Nanobody variants against the Wolbachia addiction module antitoxin RelB

Target, RelB from Wolbachia: MGYDIIYSKRVLEEDFLALPQTIRSRVRRAVDSRLATNPKAIGKALSHEFKGYFRIRVSDYRVIYRINYLKHTVTITAMGHRKDIYERSPK

Starting nanobody, numbered sequentially along the chain: EVQLVESGGGLVQPGGSLRLSCAASGFPNFRIENIGWVRRAPGKGEELVARIIPALDTTSYADSVKGRFTISADISKNTAYLQMNSLRVEDTAVYYCAKARDYRTRLDVDFDYWGQGTLVTVSS

Structure prediction before any mutation:
Amino acid sequence: MGYDIIYSKRVLEEDFLALPQTIRSRVRRAVDSRLATNPKAIGKALSHEFKGYFRIRVSDYRVIYRINYLKHTVTITAMGHRKDIYERSPK
Amino acid sequence: EVQLVESGGGLVQPGGSLRLSCAASGFPNFRIENIGWVRRAPGKGEELVARIIPALDTTSYADSVKGRFTISADISKNTAYLQMNSLRVEDTAVYYCAKARDYRTRLDVDFDYWGQGTLVTVSS
């Protein structure tokens, strides 16, 4: 019960596979348990060109997402290393 | 052309087990697809019992089958499986393998490709 998780195609095709294998399992667990239950409280709202997006941390990696409060959905839009993740367009 | 072909249905006694297979072909990238098992019993609507995105190995189950059914995938064979244990008479249905239209993890997704179905009958 709670939020429905939707993965962007880019995350499925590229971002997830680029994560180290040990990070992949931790990210899946964080998405399935933390983001699905309380995505606003668990994550940090971003600003500037990432306004409207949130992130959670998994080690040196980040999961970027948006929340649709009306439809109770969380869209995972990007995953990546903290050094790289904010260099891409948030879309 | 995308095709989904189910197999493994049959007659089994209550408490028994069956393993369904869904061989997929024609997908450009099977491992990112959202594959589900939908069942339909006479006089009842459709119920999505389990779904998986193989690349992430993320799964969801209907409450009616949690703890008894396990969905899995073998990416190298483009095949999804449904292991059904502790079967009950109310599990009797035609089971369809289906591809969801999007990548959401809830059980109320729409499907755009369907297999032919395989009959599972649970009876003493």

All structures and outcomes below are computed predictions, without experimental confirmation.

1. The R104->L variant is predicted to bind the target less well than the starting design. In CDR3 of the binder, R104 forms a salt bridge with target D4 and rests against target D4 and I6. The variant has no reliable modelled pose, but leucine cannot pair with an acid, so the missing charge is a plausible cause. The starting design remains the current lead.

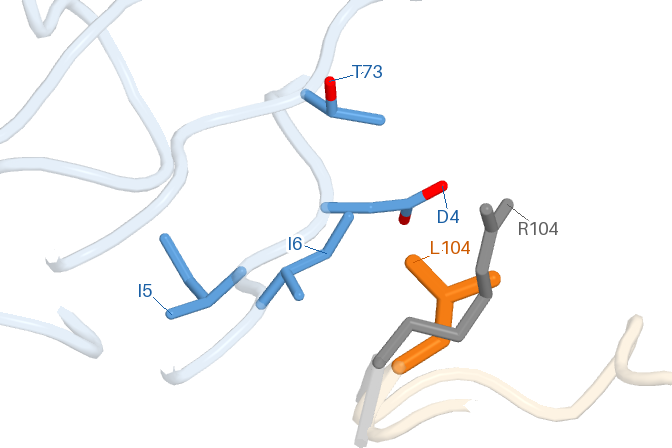
R104->L near target D4, I5 and I6, with the old side chain in gray, the new one in orange and target residues in blue. Dashes in these pictures mark polar contacts in a single prediction; some don't hold up in repeat predictions, and the text doesn't count them.

2. The L56->H variant, modelled with the target, is seemingly a weaker binder than the current lead. L56 in CDR2 lies against target Y7, L12 and F16, and its backbone hydrogen-bonds to target R28. The variant cannot be placed with confidence, perhaps because a polar imidazole suits this hydrophobic patch poorly.

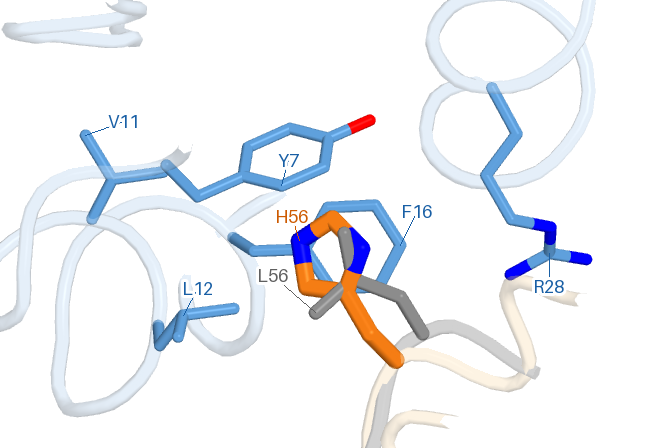
L56->H with target Y7, L12, F16 and R28.

3. With T105->W in place, the binder is predicted to underperform the current lead. T105 in CDR3 pairs backbone to backbone with I5 on a target strand, makes a further hydrogen bond to that residue's main chain and contacts target Y7. No dependable complex emerges with tryptophan, which may be too bulky for so close an approach.

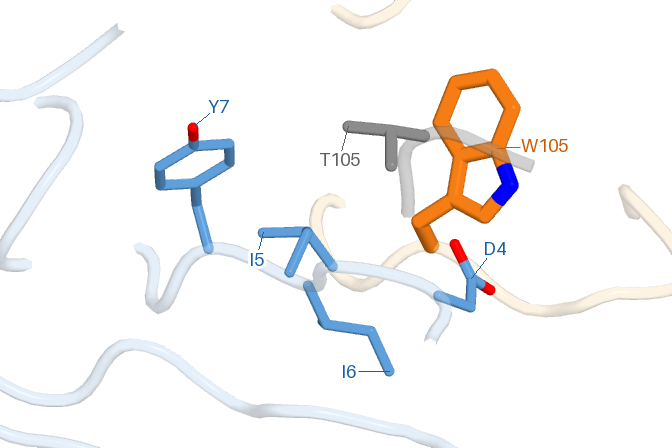
T105->W, superimposed on the earlier design's pose, with target D4, I5, I6 and Y7.

4. Of the current lead and the T105->H variant, the better predicted binder is the current lead. The variant's pose is uncertain, leaving the fate of the contacts with target I5 and Y7 unknown. Both rings fare worse than threonine, which suggests that a small side chain fits best beside the strand.

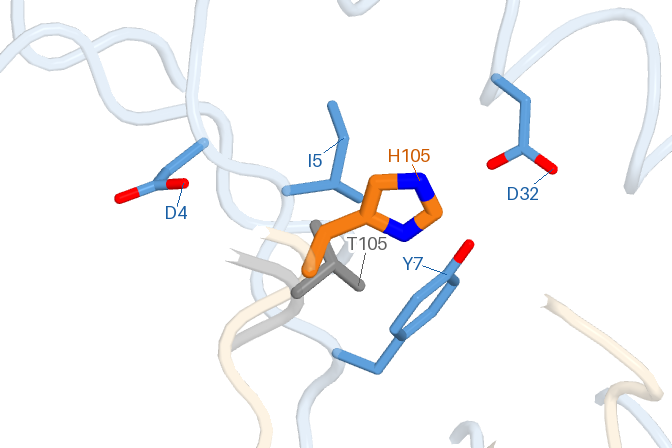
T105->H beside target D4, I5 and Y7.

5. The Y103->E variant's predicted binding falls short of the current lead's. Y103 in CDR3 lies across target Y7, K9 and L12, whereas the variant finds no convincing pose. Glutamate could in principle pair with target K9, but that prospect apparently does not make up for losing a broad aromatic surface.

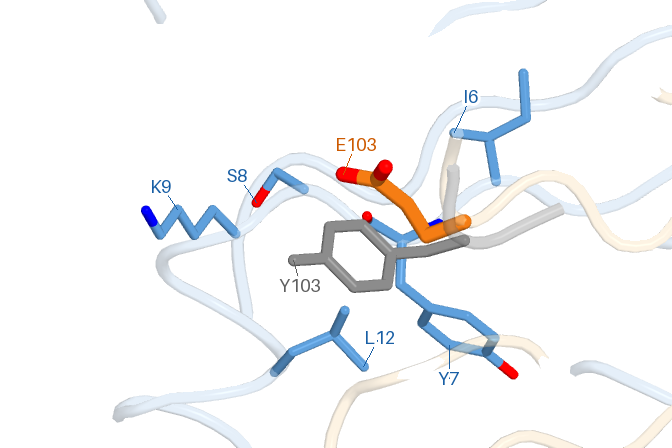
Y103->E with target Y7, K9 and L12.

6. Modelled in complex with the target, the L56->F variant appears weaker than the current lead. Leucine's contacts with target Y7, L12 and F16 give way to a poorly defined complex. Phenylalanine is also hydrophobic, so this patch probably selects for size and shape as well.

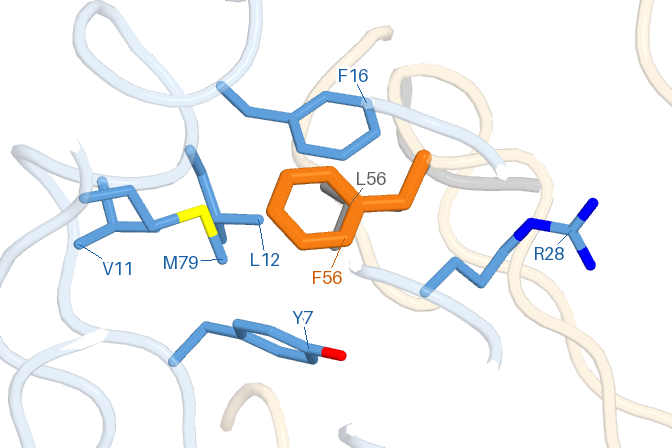
L56->F among target Y7, V11, L12 and F16.

7. With A55->R in place, the binder is expected to underperform the current lead. A55 in CDR2 only grazes target F16, and the arginine variant cannot be positioned reliably. A long, charged side chain may be hard to accommodate at the edge of the hydrophobic patch.

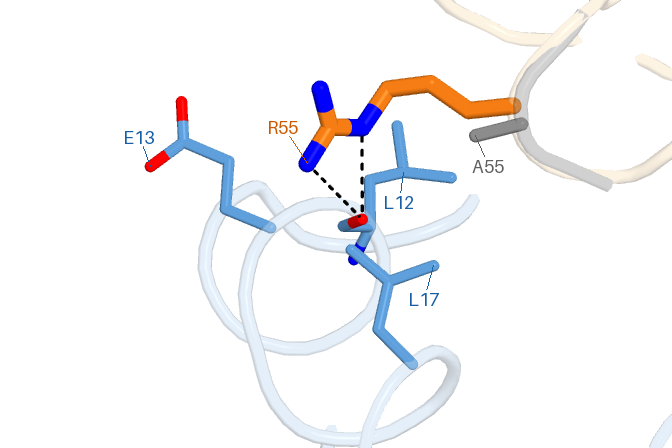
A55->R near target L12, E13 and L17.

8. Of the current lead and the Y103->W variant, neither is clearly the better predicted binder. Tryptophan keeps tyrosine's contacts with target K9 and L12 but not with target Y7. Binder I32 also loses contact with target K9, and binder R104 loses its salt bridge to target D4. The larger ring may offset these losses, though the contacts alone do not explain the tie. The mutation is not carried forward.

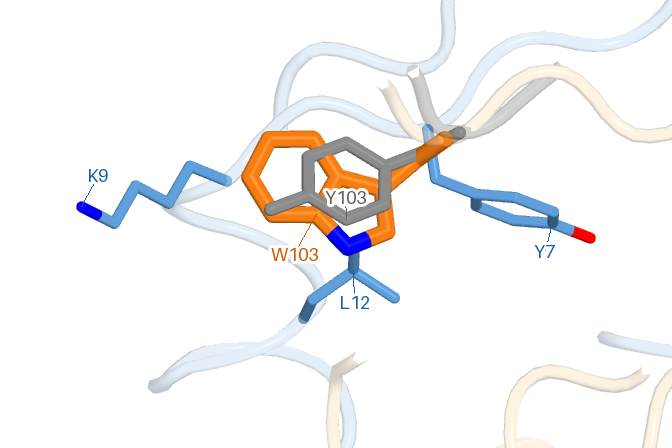
Y103->W beside target Y7, K9 and L12.

9. The D57->G variant's computed binding parallels that of the current lead. Aspartate and glycine at this CDR2 position both merely brush target R28, suggesting that the acid contributes little despite the nearby positive charge. D57 is retained.

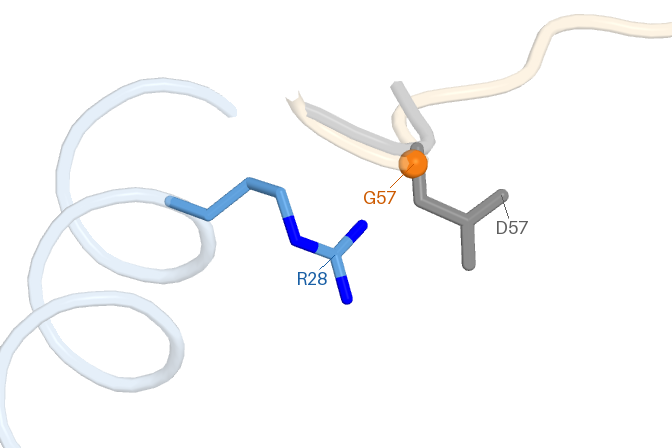
D57->G with target R28.

10. The I32->M variant, modelled with the target, seems a weaker binder than the current lead. I32 in CDR1 sits against K9, L12 and E13 on a helical part of the target. Methionine yields no trustworthy pose, and its longer, more flexible chain may fit this surface less well than a compact, branched one.

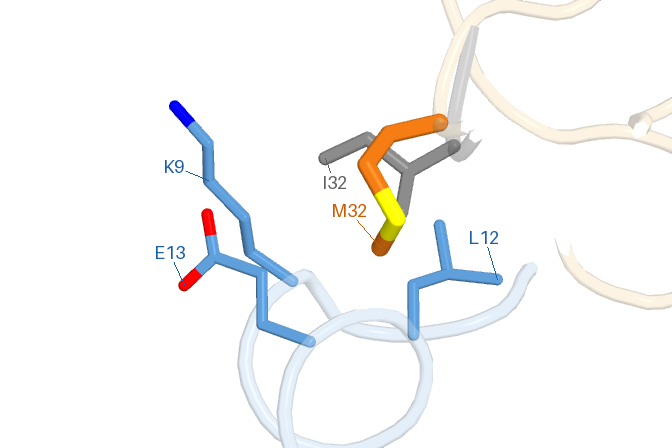
I32->M near target K9, L12 and E13.

11. With I32->Q in place, the binder is predicted to fall behind the current lead. The complex is too uncertain to show what replaces isoleucine's contacts with target K9, L12 and E13. A polar and a nonpolar replacement both fare worse, consistent with a preference for isoleucine's shape.

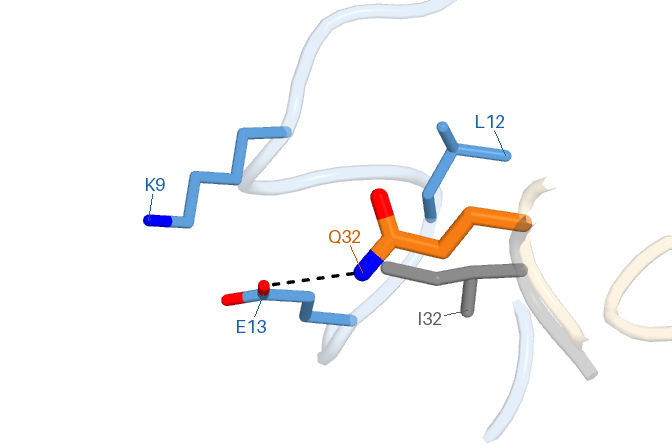
I32->Q with target K9, L12 and E13.

12. Of the current lead and the A55->V variant, the better predicted binder is the variant, by a wide margin. Where alanine scarcely reaches target F16, valine settles against target L17. Binder Y103 also gains a main-chain hydrogen bond with the backbone of target Y7. A modest addition of nonpolar bulk probably fills space beside the helix and may help seat CDR3 along the strand. This variant becomes the current lead.

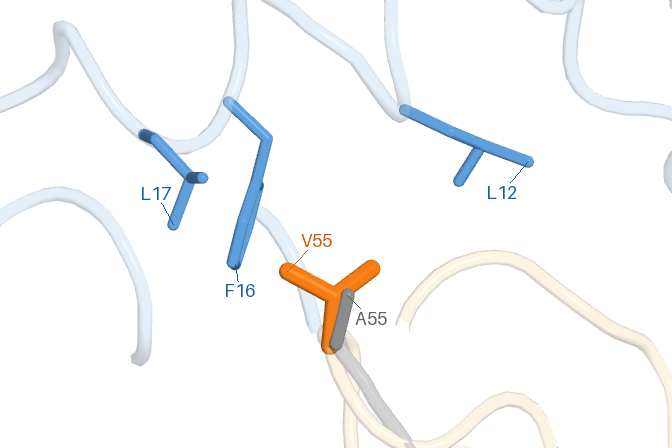
A55->V beside target L12, F16 and L17.

13. The Y103->T variant's predicted binding is weaker than that of the current lead. Threonine hydrogen-bonds to the backbone of target Y7 and still touches target L12, but lacks tyrosine's main-chain pairing with target Y7 and its packing against target Y7 and K9. Binder R104 also loses contact with target I6. Together with the glutamate and tryptophan results, this points to a need for a large aromatic side chain.

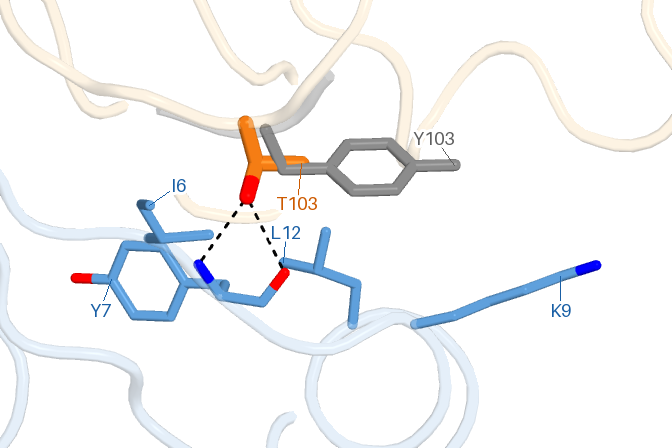
Y103->T with target I6, Y7, K9 and L12.

14. The R104->L variant, now modelled with V55 present, is again seemingly weaker than the current lead. Leucine keeps the contact with target I6 but gives up both the packing and the salt bridge with target D4. Binder Y103 also loses its backbone hydrogen bond and packing with target Y7. Binder R106 takes up a salt bridge to target D4, and binder D108 no longer sits near that like charge, but these changes apparently do not compensate.

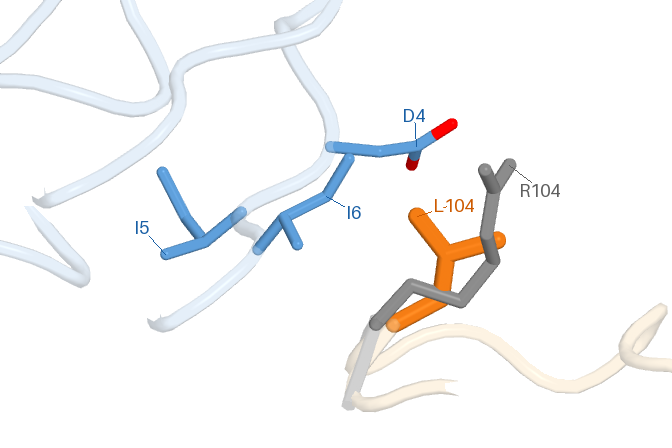
R104->L beside target D4, I5 and I6.

15. With T58->S in place, the binder is predicted to outperform the current lead. T58 in CDR2 makes only glancing contact with target R28 and D32, and serine keeps just the light touch on R28. Elsewhere, binder T105 gains packing against target I5. Removing a methyl group may let the binder settle differently, although the local contacts offer no clear explanation. The current lead now carries A55->V/T58->S.

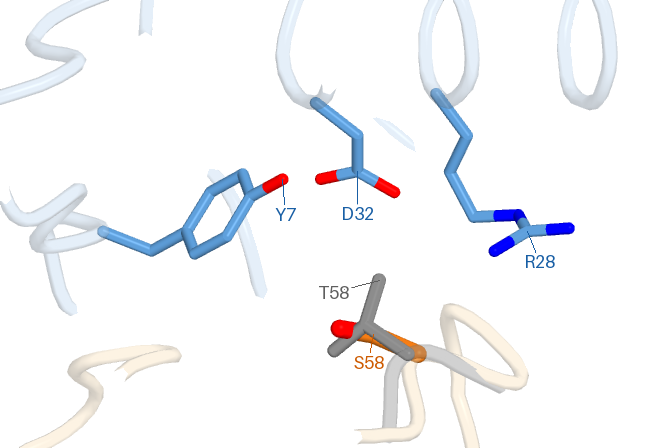
T58->S near target Y7, R28 and D32.

16. Of the current lead and the R106->S variant, the variant is the better binder in the prediction. R106 in CDR3 hydrogen-bonds to the backbone of target G2, lies against target D4 and bonds to D4 through its own backbone. Serine makes just a hydrogen bond to target D4. Packing is also lost between binder R104 and target D4, and between binder T105 and target I5. The contacts therefore do not readily explain the gain, though a short polar side chain may be less costly to hold in place than a flexible arginine. The mutation joins the current lead.

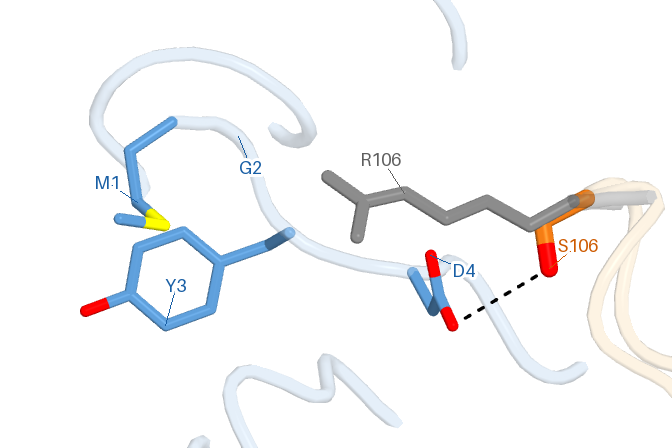
R106->S with target M1, G2, Y3 and D4.

17. The L56->E variant's predicted binding falls far below that of the current lead. Glutamate keeps leucine's packing against target Y7 and F16 and its backbone hydrogen bond to target R28, but loses target L12. It adds a hydrogen bond to target Y7 and packing against target R28, while binder R31 gains a hydrogen bond to the backbone of target E13. The cost of burying a carboxylate in a hydrophobic patch probably outweighs these additions, and L56 is retained.

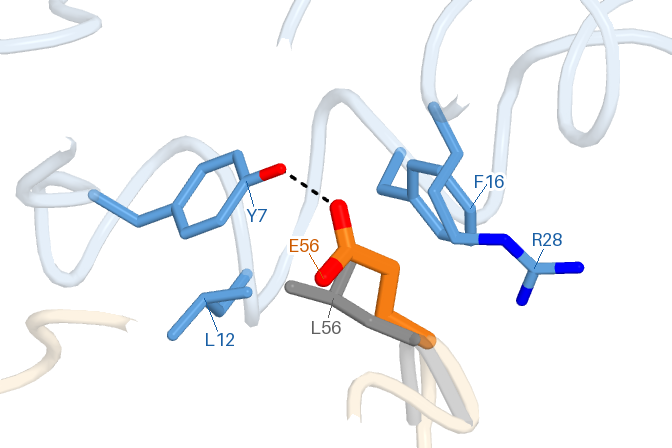
L56->E among target Y7, L12, F16 and R28.

The best design overall carries A55->V/T58->S/R106->S. It has a confidently modelled interface and is predicted to bind far better than the starting design.

Final nanobody: EVQLVESGGGLVQPGGSLRLSCAASGFPNFRIENIGWVRRAPGKGEELVARIIPVLDSTSYADSVKGRFTISADISKNTAYLQMNSLRVEDTAVYYCAKARDYRTSLDVDFDYWGQGTLVTVSS

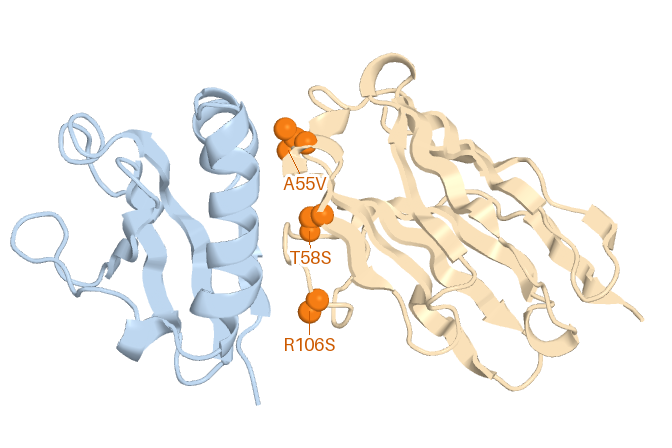
The final complex, with the target in pale blue, the binder in pale orange and the side chains of A55->V/T58->S/R106->S as orange spheres.

The predictions favor a binder that covers the target's helical surface with compact, branched hydrophobic side chains. Binder I32 meets target K9, L12 and E13, binder V55 meets target L12 and L17, and binder L56 meets target Y7, L12 and F16. Binder R31 and I53 add contacts with target L17 and L12, respectively, though neither is varied here. Valine at position 55 gives the largest predicted gain. At the periphery, serine is preferred to threonine at binder position 58, while position 57 accepts aspartate or glycine.

Along the target strand from D4 to Y7, the predictions favor a CDR3 that pairs backbone to backbone through positions 103 and 105. It does best with a large aromatic residue at 103, arginine at 104 for the salt bridge to target D4, threonine at 105, and serine at 106 to hydrogen-bond to the same acid. The predictions argue against methionine or glutamine at binder position 32, arginine at 55, glutamate or threonine at 103, leucine at 104 and bulky rings at 105. At position 56 they disfavor histidine, phenylalanine and especially glutamate, whose extra hydrogen bond appears to be no substitute for a close hydrophobic fit.